Designing a minibinder against a peptidase M15A domain

A tryptophan, the largest of the amino acids, sits in a strand at the site considered here, with tyrosines and arginines for company. The target is the peptidase M15A C-terminal domain-containing protein from Geovibrionaceae.

Target sequence: MMIWKNLKYFTENEKWGDAGRMNPALLLLLDKLREKTGKPFTIHCGYEEGGHASGSRHYRGDAADFHIDGMSFPEAVDCLLRALHETEFLGQVSAAYVGLGIYPDWNTPGFHLDIRGYSARWGRIGGEYVSFEKAYKHAGEGK

Starting binder, 89 residues: MTLFEYLQKKVEALESEDDRQALANELFAIQVGDPGAIEKELGISREEFAKFADALNSTIDILTDSENLAEAKAKLKKLFDKVEAEAAQ

Backbone model:
Amino acid sequence: MMIWKNLKYFTENEKWGDAGRMNPALLLLLDKLREKTGKPFTIHCGYEEGGHASGSRHYRGDAADFHIDGMSFPEAVDCLLRALHETEFLGQVSAAYVGLGIYPDWNTPGFHLDIRGYSARWGRIGGEYVSFEKAYKHAGEGK
Amino acid sequence: MTLFEYLQKKVEALESEDDRQALANELFAIQVGDPGAIEKELGISREEFAKFADALNSTIDILTDSENLAEAKAKLKKLFDKVEAEAAQ
Repeated sequence: MMIWKNLKYFTENEKWGDAGRMNPALLLLLDKLREKTGKPFTIHCGYEEGGHASGSRHYRGDAADFHIDGMSFPEAVDCLLRALHETEFLGQVSAAYVGLGIYPDWNTPGFHLDIRGYSARWGRIGGEYVSFEKAYKHAGEGK
Repeated sequence: MTLFEYLQKKVEALESEDDRQALANELFAIQVGDPGAIEKELGISREEFAKFADALNSTIDILTDSENLAEAKAKLKKLFDKVEAEAAQ
């Protein structure tokens, strides 16, 4: 109920879709990552009933799309990966428990982050899913 | 069938660049969306996905990043040999 009072950097008023359906574990993780990176996160969406891939974790409130302000997208990717590797969640390294998608071609390049209990990585270029590494390289080339 | 055996079987069946792209798309559907359909079809658990998550990620990377099918298959054979060696420890 009062998860929002435990967060330093996020409120119910971000673009969560339905804040009451957001997974508290994801919200706490985002708060820790925001603190670690030292720059504001702008939430694009959280809980949604459609518009994503079949079985998307957005449909369960387990995912958020966002960008990090105040740095270039390649820098933000490096910073977020580092924060994920340095942050523990449920006694284990957070990087091992999340799906992370990078989207260099959004109007504001950004991230998909979800809690899934195992590691998954990907990117999207021009409407096509690609490897994380390919999308990261693409982002560095398009500065 | 394990997730690893599933991946090996799918890679062995690749005969064309279209097959390579189709498999990449299938595996991306797992990564981005709902692994539940595959869990049900293969009879495997979410814990088994976790056990082989790195192999799945690497398989997708190789399928999408290789210049051609021959390169992809060679890299995937090397990956699968490494996974088998690690599982034997």

Every structure and outcome below comes from prediction, and nothing has been measured in the laboratory. Each trial mutates the parent sequence, meaning the best binder so far, and is compared with it. The first parent is the starting binder, which the prediction cannot place on the target with confidence.

Trial 1. Problem: What follows from V to L at position 32 in helix 2, P to F at position 35 in the adjoining loop, and D to Y at position 61 in helix 4? Solution: The variant ranks lower. All three side chains grow, offering more surface to bury, yet the binder still has no reliable placement and so no contacts to interpret.

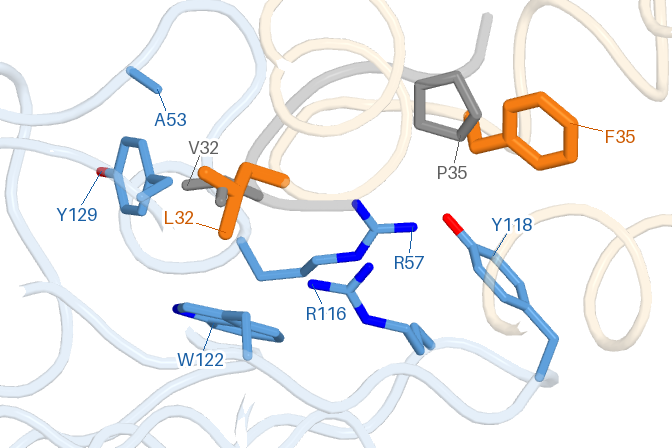
V to L at position 32 and P to F at position 35 near target R116, Y118 and W122, with old side chains gray, new ones orange and target residues blue. Here and below, any dashes link polar atoms that lie close in one sampled model; some don't hold up in repeat predictions, and the text doesn't count them.

Trial 2. Problem: How does the binder fare with Q to R at position 31 in helix 2 and D to N at position 61? Solution: It ranks lower and remains unplaced. Both mutations shift the charge toward positive, which may be unhelpful near a site rich in arginine.

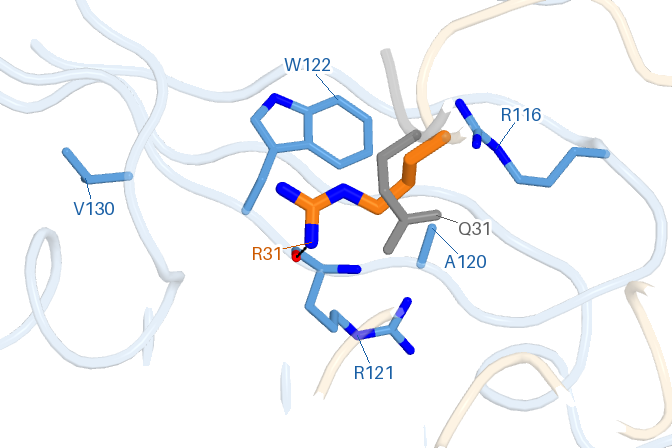
Q to R at position 31, with target R116, A120 and R121.

Trial 3. Problem: What comes of D to S at loop position 34, with A to P at position 53 and D to S at position 65 in helix 4? Solution: This combination ranks lower, again without a dependable pose. Proline tends to disrupt helices and two negative charges are lost, but neither explanation can be confirmed.

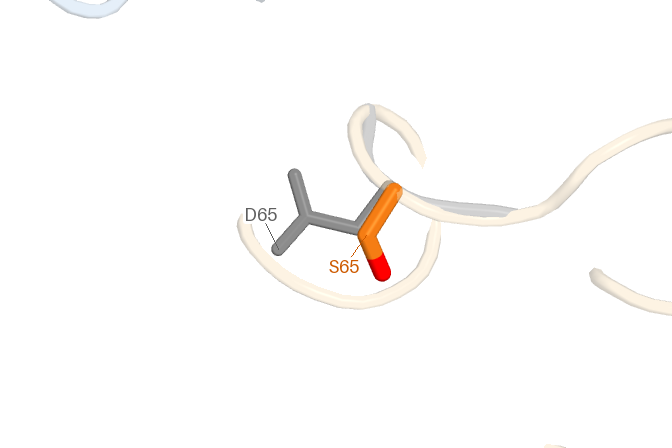
D to S at position 65, with the old binder overlaid on the new pose and no target residue near enough to draw.

Trial 4. Problem: Where does the binder rank with D to E at position 34, P to A at position 35 and T to V at position 64 in helix 4? Solution: Lower. The acid lengthens, the loop loses a rigid proline and the helix loses a hydroxyl, but no trustworthy interface emerges. The starting binder remains the parent sequence.

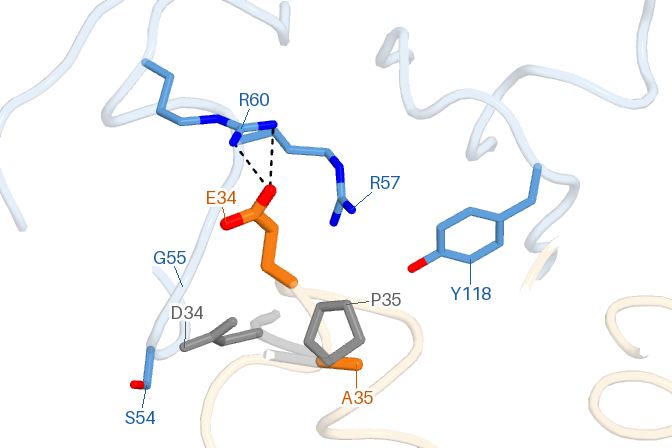
D to E at position 34 and P to A at position 35, with target G55, R57, R60 and Y118.

Trial 5. Problem: What is the effect of F to M at position 28 in helix 2, Q to L at position 31 and E to A at position 86 in helix 5? Solution: The variant ranks far higher, and all three mutations enter the parent sequence. A confident pose appears. Binder M28 lies against target Y129 and V130, while binder L31 rests on target A120 and makes a backbone hydrogen bond to target R116. Binder A86 has no consistent contact. Flexible methionine and nonpolar leucine plausibly suit this hydrophobic patch, though no single mutation can be credited.

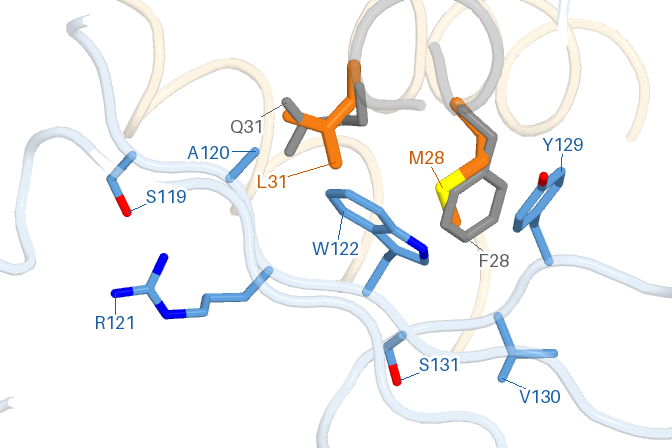
F to M at position 28 and Q to L at position 31, with target A120, W122, Y129 and V130.

Trial 6. Problem: What happens with D to H at position 34, plus F to W at position 49 and N to G at position 57 in helix 4? Solution: It ranks far lower, and the pose becomes uncertain. In the parent, binder D34 touches target G55 and forms a salt bridge with target R60, binder F49 meets target Y118, and binder N57 hydrogen-bonds to the backbone of target R121. Histidine lacks the negative charge, tryptophan needs more room and glycine has no side chain to bond with, so any could be responsible.

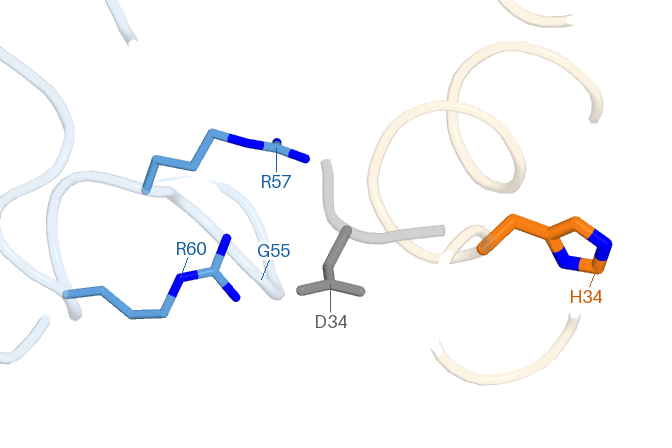
D to H at position 34, overlaid on the parent's pose, with target G55, R57 and R60.

Trial 7. Problem: How do L to A at position 31, D to M at position 34 and F to M at position 49 compare with the parent? Solution: Together they rank far lower, with no reliable placement. Alanine offers target A120 less surface than leucine, while the methionines give up the charge paired with target R60 and the ring against target Y118. These losses may add up.

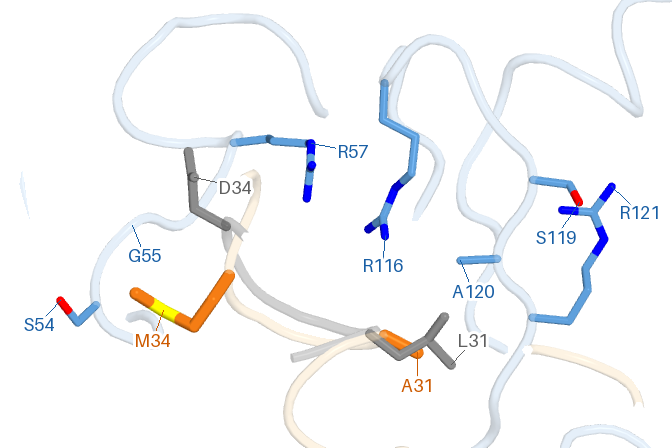
D to M at position 34 and L to A at position 31, with target G55, R116 and A120.

Trial 8. Problem: What results from P to K at position 35, R to A at position 46 in helix 4 and F to Y at position 49? Solution: The result ranks far lower and loses its defined pose. Binder P35 only grazes target R57 and Y118, whereas binder R46 leans on that tyrosine and lies near the like-charged target R57. Alanine removes the possible repulsion but also the packing. Lysine may bring repulsion back, and the added hydroxyl at 49 may fit poorly.

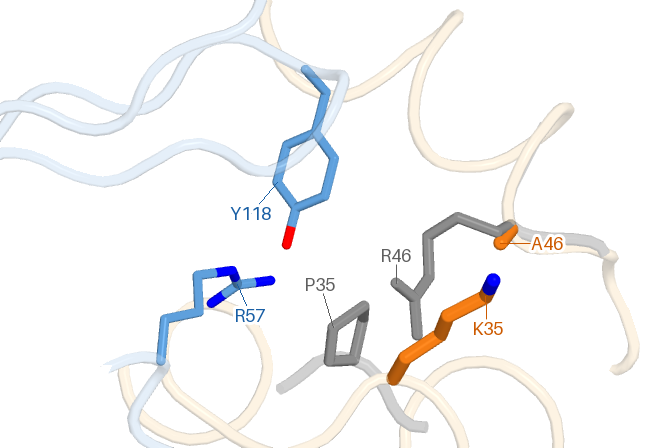
P to K at position 35 and R to A at position 46, overlaid on the parent's pose, with target R57 and Y118.

Trial 9. Problem: How does the parent respond to D to S at position 34, P to I at position 35 and T to N at position 64? Solution: The variant ranks far lower and cannot be placed confidently. Serine cannot keep the salt bridge to target R60, and isoleucine may loosen the loop. The parent's T64 also has a backbone hydrogen bond with target K134, so several contacts are at stake together.

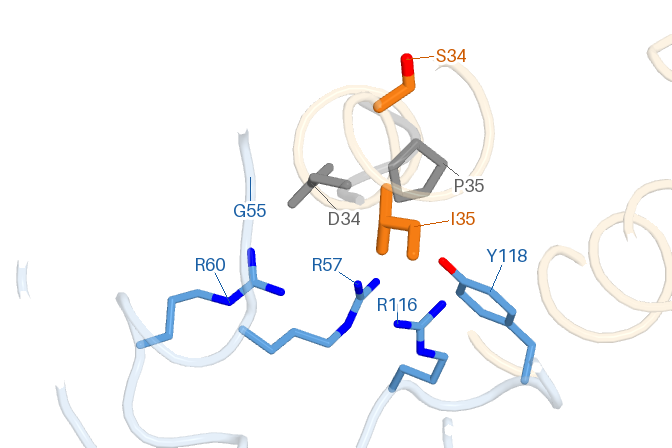
D to S at position 34 and P to I at position 35, overlaid on the parent's pose, with target G55, R60 and Y118.

Trial 10. Problem: What do V to I at position 32, R to A at position 46 and A to G at position 50 in helix 4 do? Solution: They rank far lower, leaving the pose unresolved. Binder V32 nestles against target W122 and Y129 and makes a backbone hydrogen bond to target R116, so an extra carbon might crowd it. Alternatively, trimming binder R46 and A50 removes two contacts with target Y118, and glycine may weaken the helix.

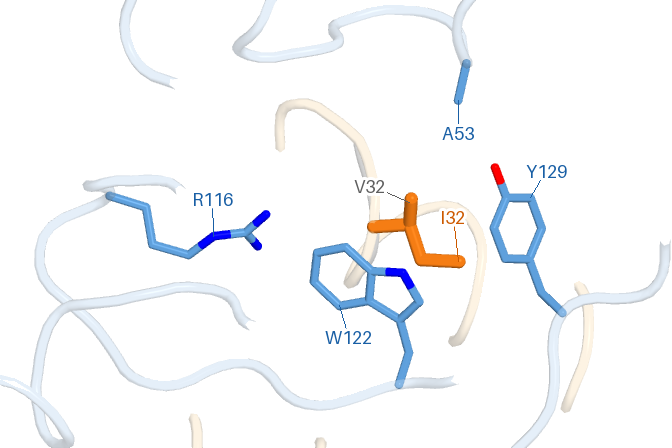
V to I at position 32, with target R116, W122 and Y129.

Trial 11. Problem: What is the outcome of M to F at position 28, P to G at position 35 and A to V at position 50? Solution: It ranks lower, though the pose survives. Binder F28 keeps methionine's contacts with target Y129 and V130 and adds W122. Binder V50 still meets target Y118, while binder G35 loses proline's faint contacts. The contacts do not clearly explain the drop, but they show that methionine at 28 is not essential for a pose.

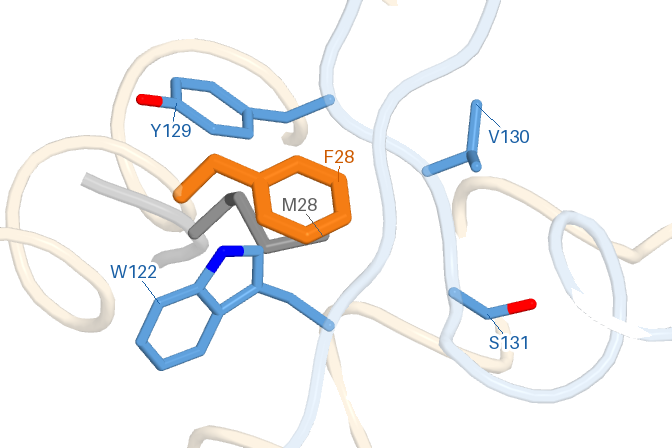
M to F at position 28, with target W122, Y129 and V130.

Trial 12. Problem: Where do M to K at position 28, R to E at position 46 and N to Q at position 57 leave the binder? Solution: It ranks far lower, with no dependable pose. Lysine brings a charge to the position facing target Y129 and V130, a plausible cost. Glutamate might be expected to suit target R57, and glutamine keeps the amide that bonds to target R121, but their separate effects are hidden.

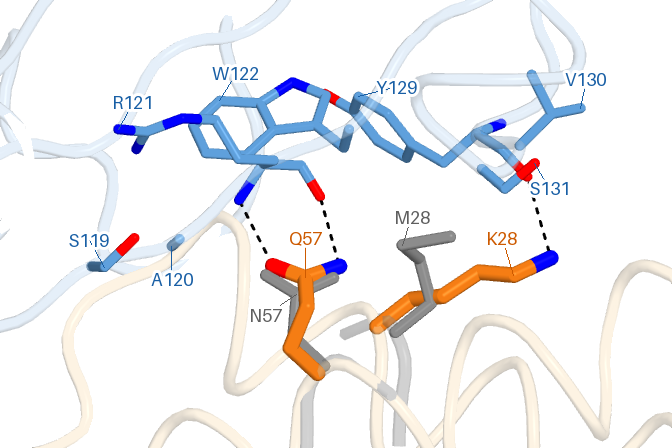
N to Q at position 57 and M to K at position 28, with target R121, Y129 and V130.

Trial 13. Problem: What follows from R to W at position 46 and A to N at position 53? Solution: The pair ranks far lower, and confidence in the pose is lost. Both of the parent's residues touch target Y118. A bulky ring at 46 or a larger, polar side chain at 53 may spoil that fit.

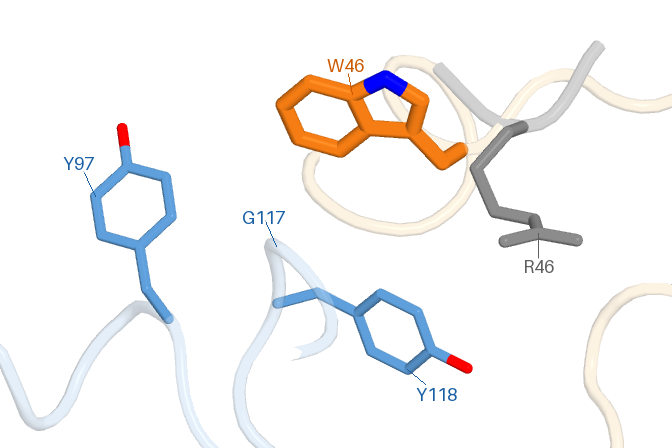
R to W at position 46, with target Y97, G117 and Y118.

Trial 14. Problem: How does the binder fare with N to Q at position 57 and T to M at position 64? Solution: It ranks higher, and both mutations join the parent sequence. Binder Q57 keeps the hydrogen bond to the backbone of target R121 and, being one carbon longer, also packs against that residue. Binder M64 trades threonine's backbone hydrogen bond with target K134 for nonpolar contact with target V130. Elsewhere, binder M28 reaches target W122, while binder D61 eases away from target S131. The added packing probably helps. Since Q57 also appears in trial 12, its companions there are the likelier cause of that drop.

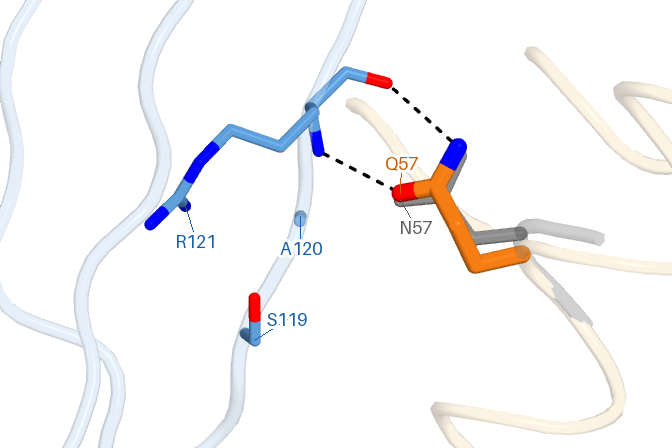
N to Q at position 57, with target S119, A120 and R121.

Trial 15. Problem: What comes of V to D at position 32, D to S at position 34 and M to D at position 64? Solution: This variant ranks far lower and has no reliable pose. Aspartates replace the nonpolar side chains facing target W122, Y129 and V130, where burying charge is likely costly. Serine also forfeits the salt bridge with target R60.

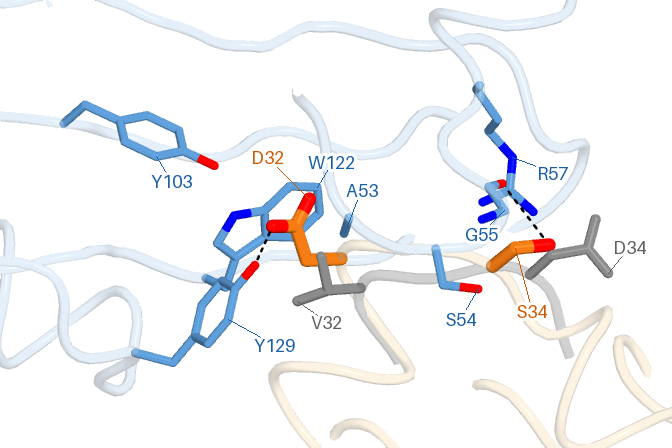
V to D at position 32 and D to S at position 34, with target G55, R57, W122 and Y129.

Trial 16. Problem: What is the effect of Q to N at position 57 and D to F at position 61? Solution: The design ranks lower. Binder N57 hydrogen-bonds to the backbones of target S119 and R121 but loses glutamine's packing on the latter. Binder F61 lies against target R121 and S131, where aspartate only brushes the serine. The lost packing or lost negative charge may outweigh these gains, but the contacts do not settle it.

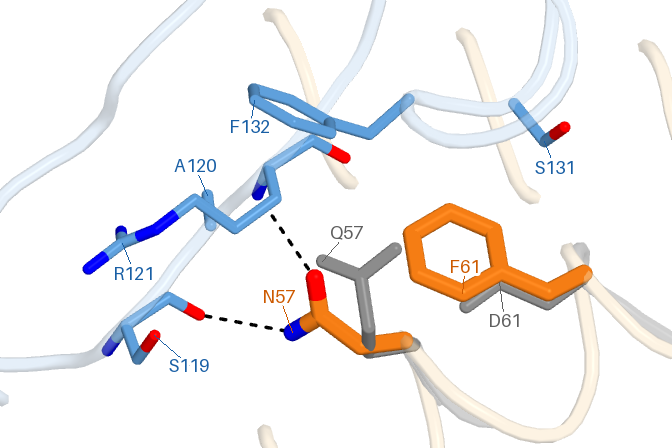
Q to N at position 57 and D to F at position 61, with target S119, R121 and S131.

The best design is the one from trial 14, which ranks far higher than the start and has a confidently predicted interface. It carries M28, L31 and A86 from trial 5, plus Q57 and M64.

Final sequence: MTLFEYLQKKVEALESEDDRQALANELMAILVGDPGAIEKELGISREEFAKFADALQSTIDILMDSENLAEAKAKLKKLFDKVEAAAAQ

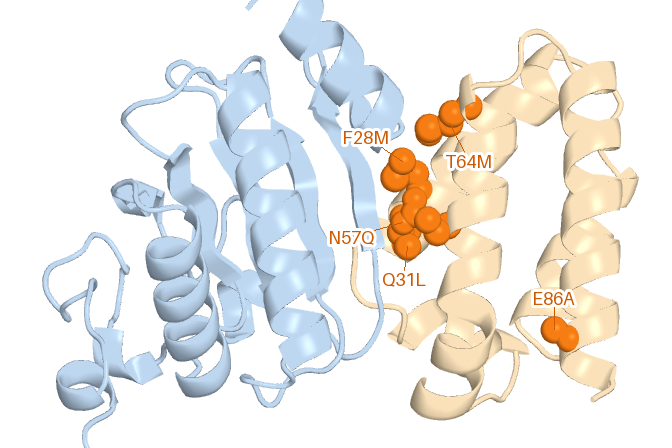
The final complex, with the target pale blue, the binder pale orange and side chains that differ from the start as orange spheres.

The predictions favor nonpolar side chains over the target's W122, Y129, V130 and A120, supplied by binder M28, L31, V32 and M64. Around target Y118 they favor an aromatic F49 with small A50 and A53. Polar contacts complete the interface: binder D34 pairs with target R60, binder Q57 bonds to the backbone of target R121, and binder D65 bonds to target S131. Backbone hydrogen bonds link binder L31 and V32 to target R116, and binder G33 to target R57.

The predictions argue against charge at binder positions 28, 32 and 64, losing the acid at 34, and replacing P35. Binder R46 also seems worth keeping despite its like-charged neighbor, since every variant replacing it ranks far lower. All these mutations come in groups, so the advice for any single position remains an inference.